# Reading an interface through its mutations: a nanobody against a RelE-family toxin

Target, a RelE/StbE family toxin from Methanomicrobiales (possibly one domain of it): MTEYEMSEKAEKYLAKNRSIKELILKKLKYCLEEHLFDVLGECDKHELKGNLNGLWRLKVPHKRVVVYEPVGVRPYRHAKIYFIKSEEDYHNWLNSA

Starting binder, a nanobody of 125 residues: QVQLVESGGGLVQAGGSLRLACIASGRTSGLITVAWFRQAPGKEREFVAAINLPIDVNYYGESVKGRFTISRDNAKNTVYLQMNRLKPEDTAVYFCAAGTQYHSDVENPDTYNFWGQGTQVTVSS

Co-folded model of the target and the binder:
């Protein structure tokens, strides 16, 4: 397994949302570090459609959504996390994108 | 269709600054990535900088990293390139380009659907 990479924006989001950070980090470690390419029911992942194809989202605790991209070359591909948003802000972002 | 118009080019002394603007018009809602490329006479087009609009991530070519900054103003459908500490080797025609599909390979000009006509930047010693 290869450690995920987190953008400064995502790190700042978690710093501002400390009460939910630990559960979200747990989900990120499990779904994006330990099981990046596995199809698991606990890891609600979807590749984004249309002109955003290549980006993925993962649903995480507290109704948050993480947008990420698998990057690198095999066997060392890892997740690059771009941002974390509430479900509402994620939906608004999708509609504006 | 999307039209891209560059502005802000000109003549500047080495060590100086210029701010280029790329103004987009037309059906701009589908744009994903906006980039700057440059081409000096007799040379191949070189990647300068890009911004991926939906995720707000910036990319820079090695020769400009630390000196140039790409940014955007969504209200004006404009992407800027702030060029500081300019050198004679920065002399080139600067082109704005825009793509409608997410690509991690932002330095590849073939991933861009629309191109501006270019603006000349000349840096004197």
């Amino acid at each position: 397994m290869t450690e995920y990479e987190m953008s400064e924006k995502a790190e700042k989001y978690l710093a501002k949302n400390r009460s939910i950070k630990e559960l979200i980090l747990k989900k990120l470690k499990y779904c994006l570090e330990e099981h990046l390419f596995d199809v698991l029911g606990e890891c609600d992942k979807h590749e984004l459609k249309g002109n955003l194809n290549g980006l993925w989202r993962l649903k995480v605790p507290h109704k948050r959504v993480v947008v990420y991209e698998p990057v690198g070359v095999r066997p060392y591909r890892h997740a690059k996390i771009y941002f974390i948003k509430s479900e509402e802000d994620y939906h608004n972002w999708l509609n504006s994108a | 269709q999307v039209q891209l118009v560059e502005s802000g080019g000109g003549l500047v002394q080495a060590g100086g600054s210029l701010r280029l603007a790329c103004i987009a018009s037309g059906r701009t809602s589908g744009l994903i990535t906006v980039a700057w490329f440059r081409q000096a006479p007799g040379k191949e087009r070189e990647f300068v900088a890009a911004i991926n609009l939906p995720i707000d991530v910036n990319y820079y070519g090695e020769s400009v990293k630390g000196r140039f900054t790409i940014s955007r103003d969504n209200a004006k459908n404009t992407v800027y390139l702030q060029m500081n500490r300019l050198k004679p080797e920065d002399t080139a025609v600067y082109f704005c380009a825009a793509g409608t599909q997410y690509h991690s390979d932002v330095e590849n000009p073939d991933t861009y659907n629309f191109w501006g006509q270019g603006t000349q930047v000349t840096v004197s010693s």

RelE proteins are the toxin halves of toxin–antitoxin pairs. The target surface considered here combines helix residues Lys9, Trp93 and Leu94, strand residues Glu69, Tyr82 and Phe83, and loop residues Gly50 to Leu55, Ser96 and Ala97. It offers greasy and aromatic patches beside a few charged and polar groups. The starting binder has no reliable modelled pose on it.

Every structure and every binding outcome below is computed; none is measured. Residues are numbered sequentially along each chain. Each mutant is built on the incumbent, the best design so far, and compared with it.

## 1. Mutant p.Asp56Gln

In what direction, if any, would p.Asp56Gln, in CDR2, move binding to the target?

Result: No direction; predicted binding stays about where it was, and the starting design remains the incumbent. The incumbent's contacts cannot be read without a trustworthy pose. In the mutant, Gln56 only grazes target Lys9. The mutation removes a negative charge, and a contact this light may be why that matters little.

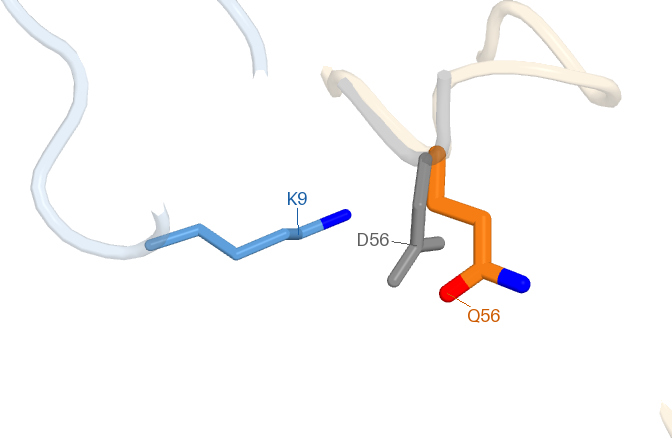
Close-up of p.Asp56Gln, with the old side chain in gray, the new one in orange and target Lys9 in blue. Here and below, any dashes link polar atoms that lie close in one sampled model; the description keeps to bonds found in a majority of the models.

## 2. Mutant p.Ser29Phe/p.Ile55Met

Sort p.Ser29Phe/p.Ile55Met, one mutation in CDR1 and one in CDR2, into one of three bins: stronger binder, weaker binder, or no change.

Result: Weaker binder, by prediction, so the incumbent stays. Phe29 is larger and more greasy than serine, while Met55 swaps one nonpolar side chain for a more flexible one. Neither design has a dependable pose, so the contacts cannot explain the loss or divide it between the two mutations.

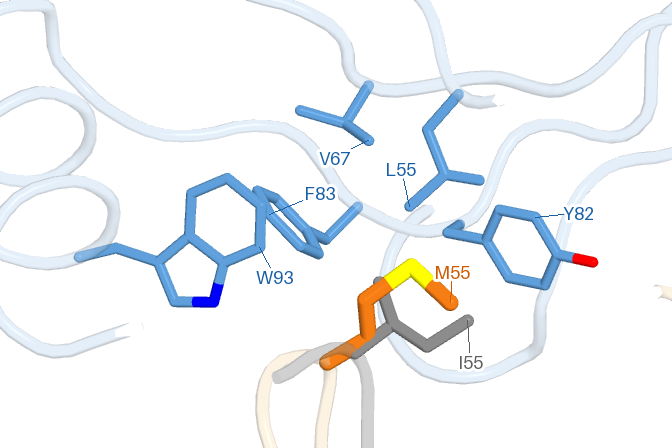
Close-up of p.Ile55Met, with target Leu55, Val67, Tyr82, Phe83 and Trp93.

## 3. Mutant p.Ile32Tyr/p.Asp56Trp

Could p.Ile32Tyr/p.Asp56Trp, which places one aromatic residue in CDR1 and another in CDR2, weaken the interaction with the target?

Result: Yes, it is predicted to weaken it, and the incumbent is kept. Both new side chains are much bulkier than the old ones, and Trp56 also gives up aspartate's charge. Again there is no dependable pose before or after, so the cause stays open and neither mutation can be singled out.

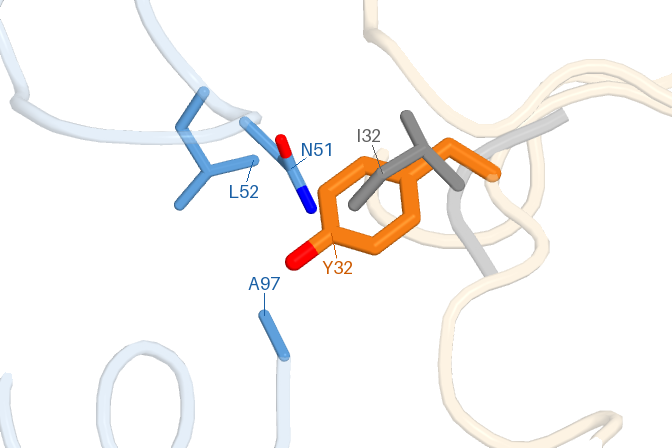
Close-up of p.Ile32Tyr, with target Asn51, Leu52 and Ala97.

## 4. Mutant p.Tyr102Phe/p.His103Asn

In what direction, if any, would p.Tyr102Phe/p.His103Asn, two neighbouring mutations in CDR3, move binding to the target?

Result: Upward, by prediction, and this mutant becomes the incumbent. Now contacts can be read. Phe102 rests against target Leu52, Gly54, Leu55 and Glu69, and its backbone hydrogen-bonds with the backbone of Asn51. Asn103 has no lasting contact. Phenylalanine lacks tyrosine's hydroxyl, which probably suits the nonpolar leucines, but the two mutations were not tested apart.

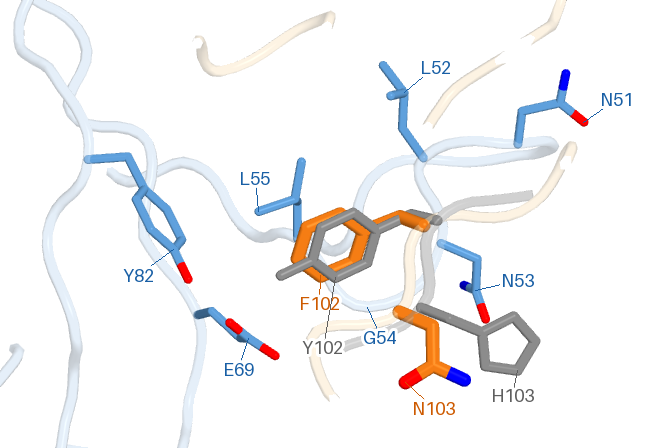
Close-up of p.Tyr102Phe/p.His103Asn, with target Asn51, Leu52, Asn53, Gly54, Leu55, Glu69 and Tyr82.

## 5. Mutant p.Ser104His

Sort p.Ser104His, in CDR3, into one of three bins: stronger binder, weaker binder, or no change.

Result: Weaker binder, by prediction; the incumbent holds. Ser104 hydrogen-bonds to target Glu69. His104 keeps that bond and also packs against Glu69 and Val71, yet two neighbours lose ground: Gln101 no longer packs on Asn51, nor Phe102 on Leu52. The larger ring probably disturbs the rest of the loop, costing more than it adds.

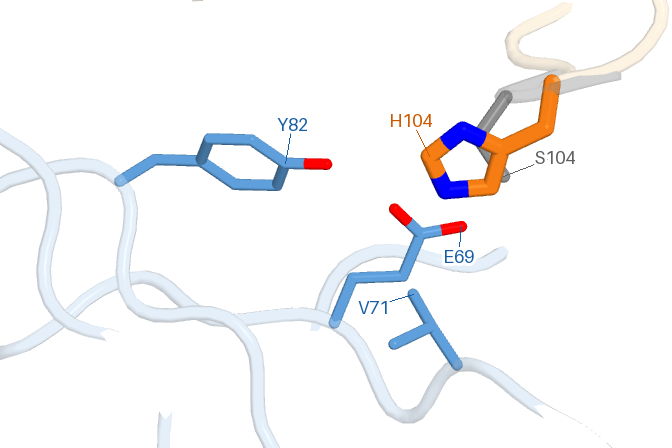
Close-up of p.Ser104His, with target Glu69, Val71 and Tyr82.

## 6. Mutant p.Tyr59Val

Could p.Tyr59Val, at the far end of CDR2, weaken the interaction with the target?

Result: Yes, it is predicted to weaken it, and the incumbent stays. Tyr59 has only a light contact with target Tyr82, and the smaller Val59 has no lasting one. Lost reach is a plausible reason, though so slight a contact may not be the whole story.

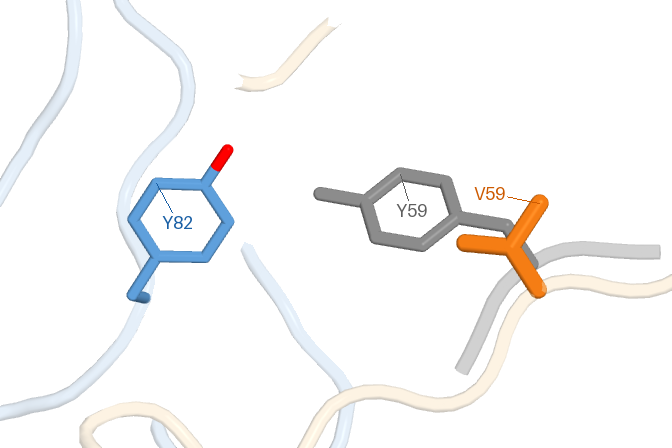
Close-up of p.Tyr59Val, with target Tyr82.

## 7. Mutant p.Pro54Lys

In what direction, if any, would p.Pro54Lys, in CDR2, move binding to the target?

Result: Upward, by prediction, and the mutant takes over as incumbent. Pro54 packs on target Leu52 and Trp93, and its backbone hydrogen-bonds to Trp93. Lys54 keeps all of this, while its side chain adds hydrogen bonds to the backbones of Trp93 and Ser96 and to Ser96 itself. Gly30 loses a backbone hydrogen bond to Asn51. The likely gain is a long polar side chain where proline has no hydrogen-bonding group to offer.

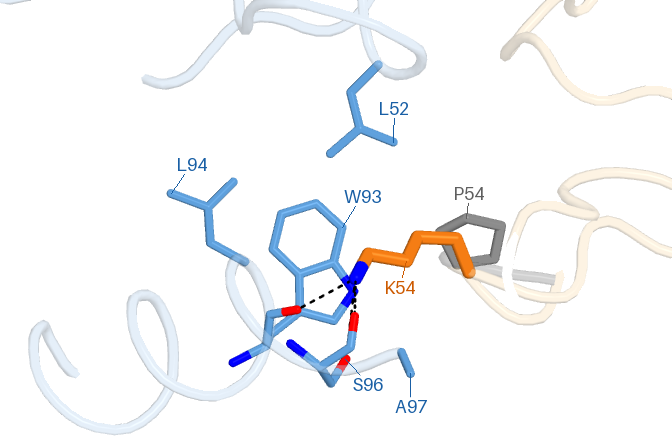
Close-up of p.Pro54Lys, with target Leu52, Trp93, Leu94, Ser96 and Ala97.

## 8. Mutant p.Val57Leu/p.Ser104Thr

Sort p.Val57Leu/p.Ser104Thr, one mutation in CDR2 and one in CDR3, into one of three bins: stronger binder, weaker binder, or no change.

Result: Weaker binder, and by a large predicted margin; the incumbent is unchanged. Val57 packs on target Tyr82, but Leu57 merely skims Lys80 and Tyr82. Ser104's hydrogen bond to Glu69 also goes, leaving Thr104 in faint contact with Glu69 and Tyr82. Even small increases in size seem poorly tolerated here, though the shares of the two mutations are unknown.

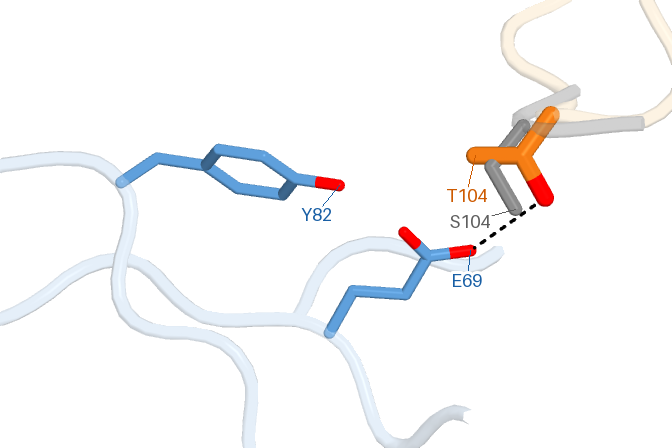
Close-up of p.Ser104Thr, with target Glu69 and Tyr82.

## 9. Mutant p.Ile55Glu/p.Ser104Leu

Could p.Ile55Glu/p.Ser104Leu, again pairing CDR2 with CDR3, weaken the interaction with the target?

Result: Yes, the model expects it to be much weaker, and the incumbent remains. Ile55 packs on target Tyr82 and Phe83, with a backbone hydrogen bond to Lys9; Ser104 hydrogen-bonds to Glu69. The mutant has no reliable pose. Glu55 puts a charge among aromatic rings and Leu104 cannot hydrogen-bond through its side chain, so either could contribute.

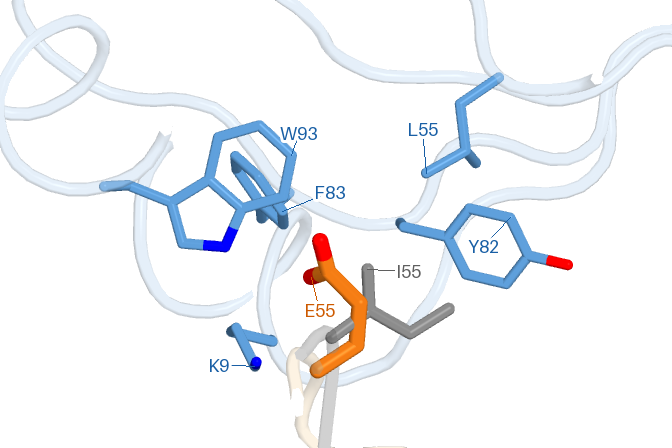
Close-up of p.Ile55Glu, the variant laid onto the earlier design's pose, with target Lys9, Leu55, Tyr82, Phe83 and Trp93.

## 10. Mutant p.Asp56Val/p.Gln101Asn

In what direction, if any, would p.Asp56Val/p.Gln101Asn, in CDR2 and CDR3, move binding to the target?

Result: Downward, by prediction, so the incumbent stays. Position 56 has a marginal contact with target Lys9 both before and after. Gln101 packs on Asn51, whereas Asn101 hardly reaches it. The shorter side chain is the more visible change, but the pair does not prove it responsible.

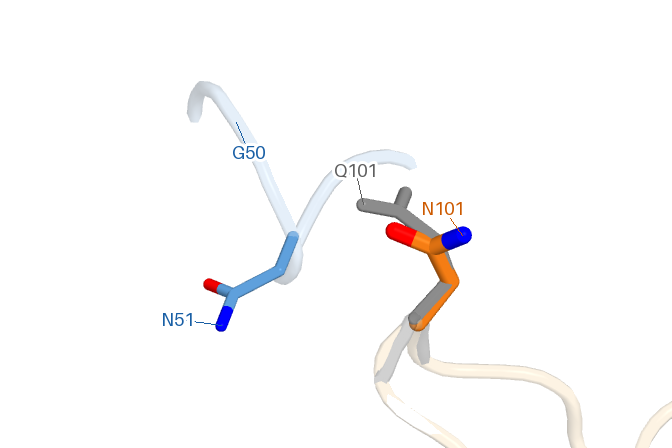
Close-up of p.Gln101Asn, with target Gly50 and Asn51.

## 11. Mutant p.Asp56Ile/p.Phe102Leu

Sort p.Asp56Ile/p.Phe102Leu, in CDR2 and CDR3, into one of three bins: stronger binder, weaker binder, or no change.

Result: Weaker binder, with a large predicted drop; the incumbent holds. Phe102 has broad contacts with target Leu52, Gly54, Leu55 and Glu69, while Asp56 has only a marginal one with Lys9. The mutant's pose is unreliable. Leucine is still nonpolar but lacks the aromatic ring, a possible reason for the drop, though Ile56 may share in it.

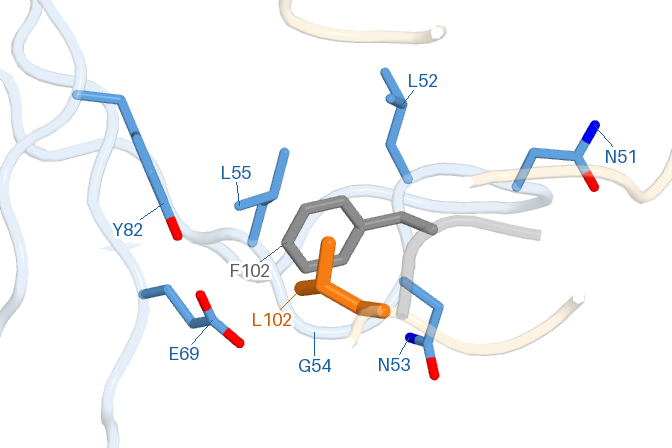
Close-up of p.Phe102Leu, with target Asn51, Leu52, Asn53, Gly54, Leu55, Glu69 and Tyr82.

## 12. Mutant p.Ile55Leu/p.Gln101Arg

Could p.Ile55Leu/p.Gln101Arg, in CDR2 and CDR3, weaken the interaction with the target?

Result: Unlikely; it is predicted to strengthen it, and this mutant becomes the incumbent. Binder Leu55 keeps the packing on target Tyr82 and Phe83 and the backbone hydrogen bond to Lys9, and adds packing on the target's own Leu55. Arg101 packs on Asn51, as Gln101 did. The added nonpolar contact may help, but the mutations came together.

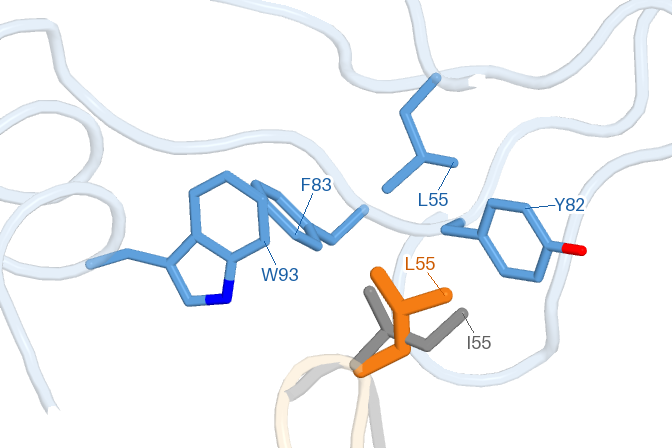
Close-up of p.Ile55Leu, with target Leu55, Tyr82, Phe83 and Trp93.

## 13. Mutant p.Leu55Val/p.Ser104Met

In what direction, if any, would p.Leu55Val/p.Ser104Met, in CDR2 and CDR3, move binding to the target?

Result: Downward, by prediction; the incumbent is retained. Val55 still packs on target Leu55 and Tyr82 but loses Phe83 and the backbone hydrogen bond to Lys9. Met104 loses the bond to Glu69, and Arg101 its packing on Asn51. New contacts appear, including an Asp56 salt bridge with Lys9, Ser29 against Ala97 and Phe102 against Tyr82, but apparently do not compensate. Valine's smaller size and methionine's nonpolar side chain are both plausible causes.

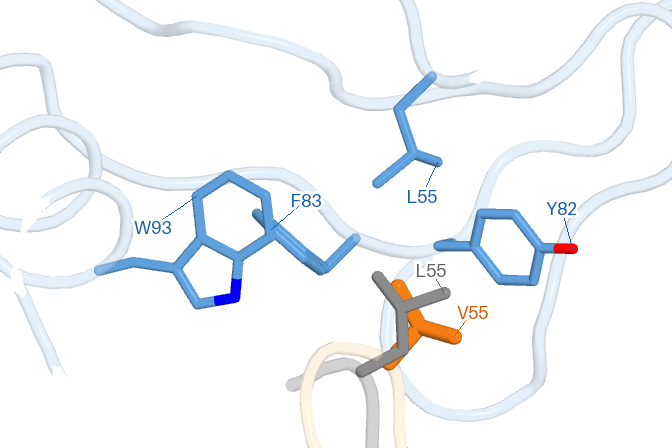
Close-up of p.Leu55Val, with target Leu55, Tyr82, Phe83 and Trp93.

## 14. Mutant p.Arg101His/p.Thr111Ile

Sort p.Arg101His/p.Thr111Ile, two mutations in CDR3, into one of three bins: stronger binder, weaker binder, or no change.

Result: Stronger binder, by prediction, and the new incumbent. His101 packs on target Asn51 just as Arg101 did, and position 111 has no lasting contact with either residue. The contacts therefore do not explain the gain, nor show which mutation brings it.

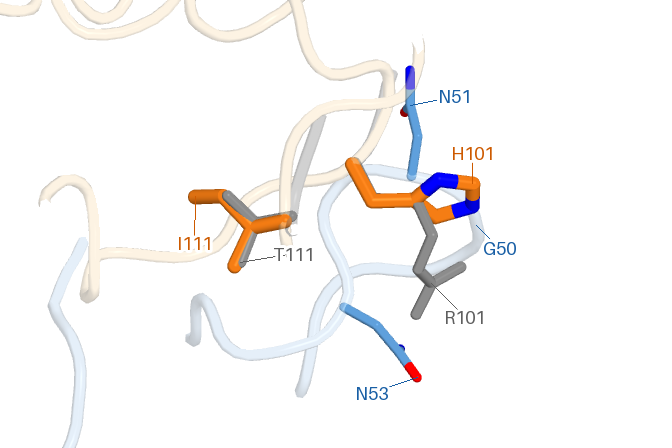
Close-up of p.Arg101His/p.Thr111Ile, with target Gly50, Asn51 and Asn53.

## 15. Mutant p.Ser29Arg/p.Leu55Arg

Could p.Ser29Arg/p.Leu55Arg, which adds an arginine to both CDR1 and CDR2, weaken the interaction with the target?

Result: Yes, much weaker binding is predicted, and the incumbent stays. Ser29 has only a slight contact with target Ala97, whereas Leu55 packs on Leu55, Tyr82 and Phe83 and hydrogen-bonds to Lys9 through its backbone. The mutant has no reliable pose. A charge at position 55 fits poorly with nonpolar neighbours, but this pair alone cannot assign the loss.

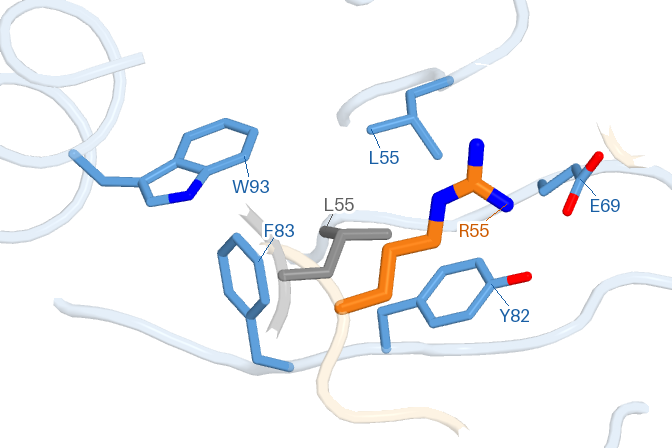
Close-up of p.Leu55Arg, with target Leu55, Glu69, Tyr82, Phe83 and Trp93.

## 16. Mutant p.Leu55Arg

In what direction, if any, would p.Leu55Arg, this time on its own in CDR2, move binding to the target?

Result: Downward, and far, by prediction; the incumbent is unchanged. With Ser29 left alone, the dependable pose still disappears, along with the readable contacts of Leu55. This mutation is therefore enough by itself for a large predicted loss, probably because a positive charge replaces a greasy side chain beside target Leu55 and Phe83.

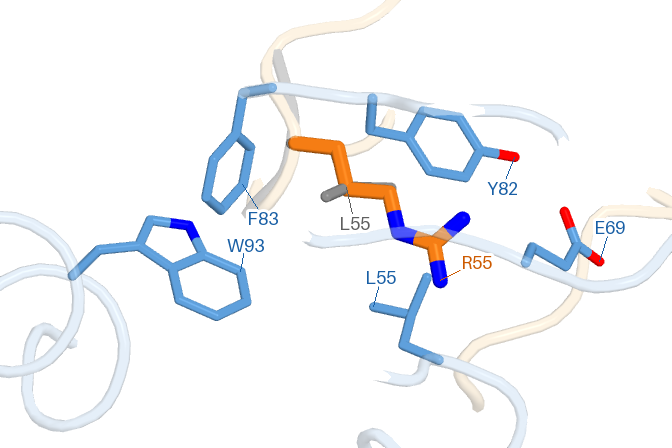
Close-up of p.Leu55Arg, the variant laid onto the earlier design's pose, with target Leu55, Glu69, Tyr82, Phe83 and Trp93.

## 17. Mutant p.His101Ser/p.Ser104Tyr

Sort p.His101Ser/p.Ser104Tyr, two mutations in CDR3, into one of three bins: stronger binder, weaker binder, or no change.

Result: Weaker binder, with a large predicted loss, so the incumbent stands. His101 packs on target Asn51, which Ser101 scarcely reaches. Ser104's hydrogen bond to Glu69 is replaced by a glancing contact from Tyr104. One side chain is probably too small and the other too large, but their effects are not separated.

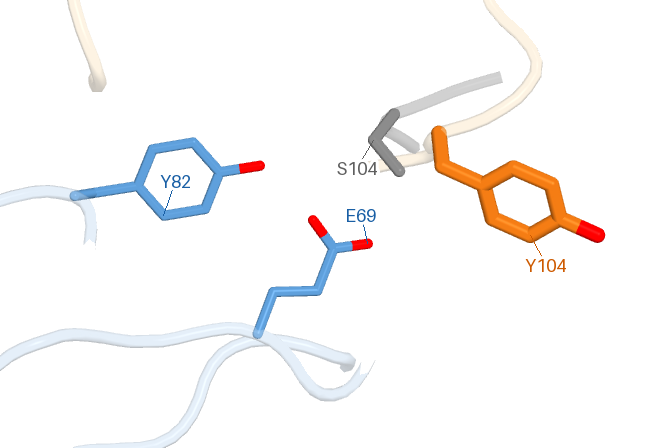
Close-up of p.Ser104Tyr, with target Glu69 and Tyr82.

## The best design, and what this target wants

The overall best is the mutant from section 14, predicted to bind far better than the starting design and modelled with a confident interface.

Final binder: QVQLVESGGGLVQAGGSLRLACIASGRTSGLITVAWFRQAPGKEREFVAAINLKLDVNYYGESVKGRFTISRDNAKNTVYLQMNRLKPEDTAVYFCAAGTHFNSDVENPDIYNFWGQGTQVTVSS

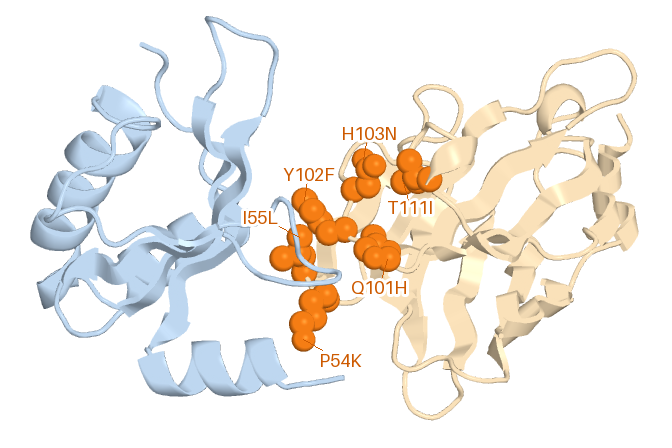
The whole final complex, with the target in pale blue, the binder in pale orange and the side chains that differ from the start as orange spheres.

The predictions favor a nonpolar side chain at binder position 55, against target Leu55, Tyr82 and Phe83. Leucine is in the best design; arginine alone is heavily penalized, and glutamate fares as badly in a pair. At position 54, lysine is favored for combining packing on Leu52 and Trp93 with hydrogen bonds around Trp93 and Ser96.

In CDR3, phenylalanine at 102 suits the Leu52 to Leu55 stretch, and leucine looks like a poor substitute, though it was tried only in a pair. Position 104 favors a small serine bonded to Glu69: all five replacements do worse, although only histidine was tested alone. Position 101 seems to need enough side chain to pack on Asn51, as histidine, arginine and glutamine do; asparagine and serine fall short, each within a losing pair.

Ile32, packing on Asn51, Val57, packing on Tyr82, and Tyr59 are best left alone, with only the Tyr59 result coming from a single mutation. Position 56 tolerates glutamine, and its other replacements are untested alone. Above all, the predictions advise against putting charge into the greasy patch or bulk beside Glu69.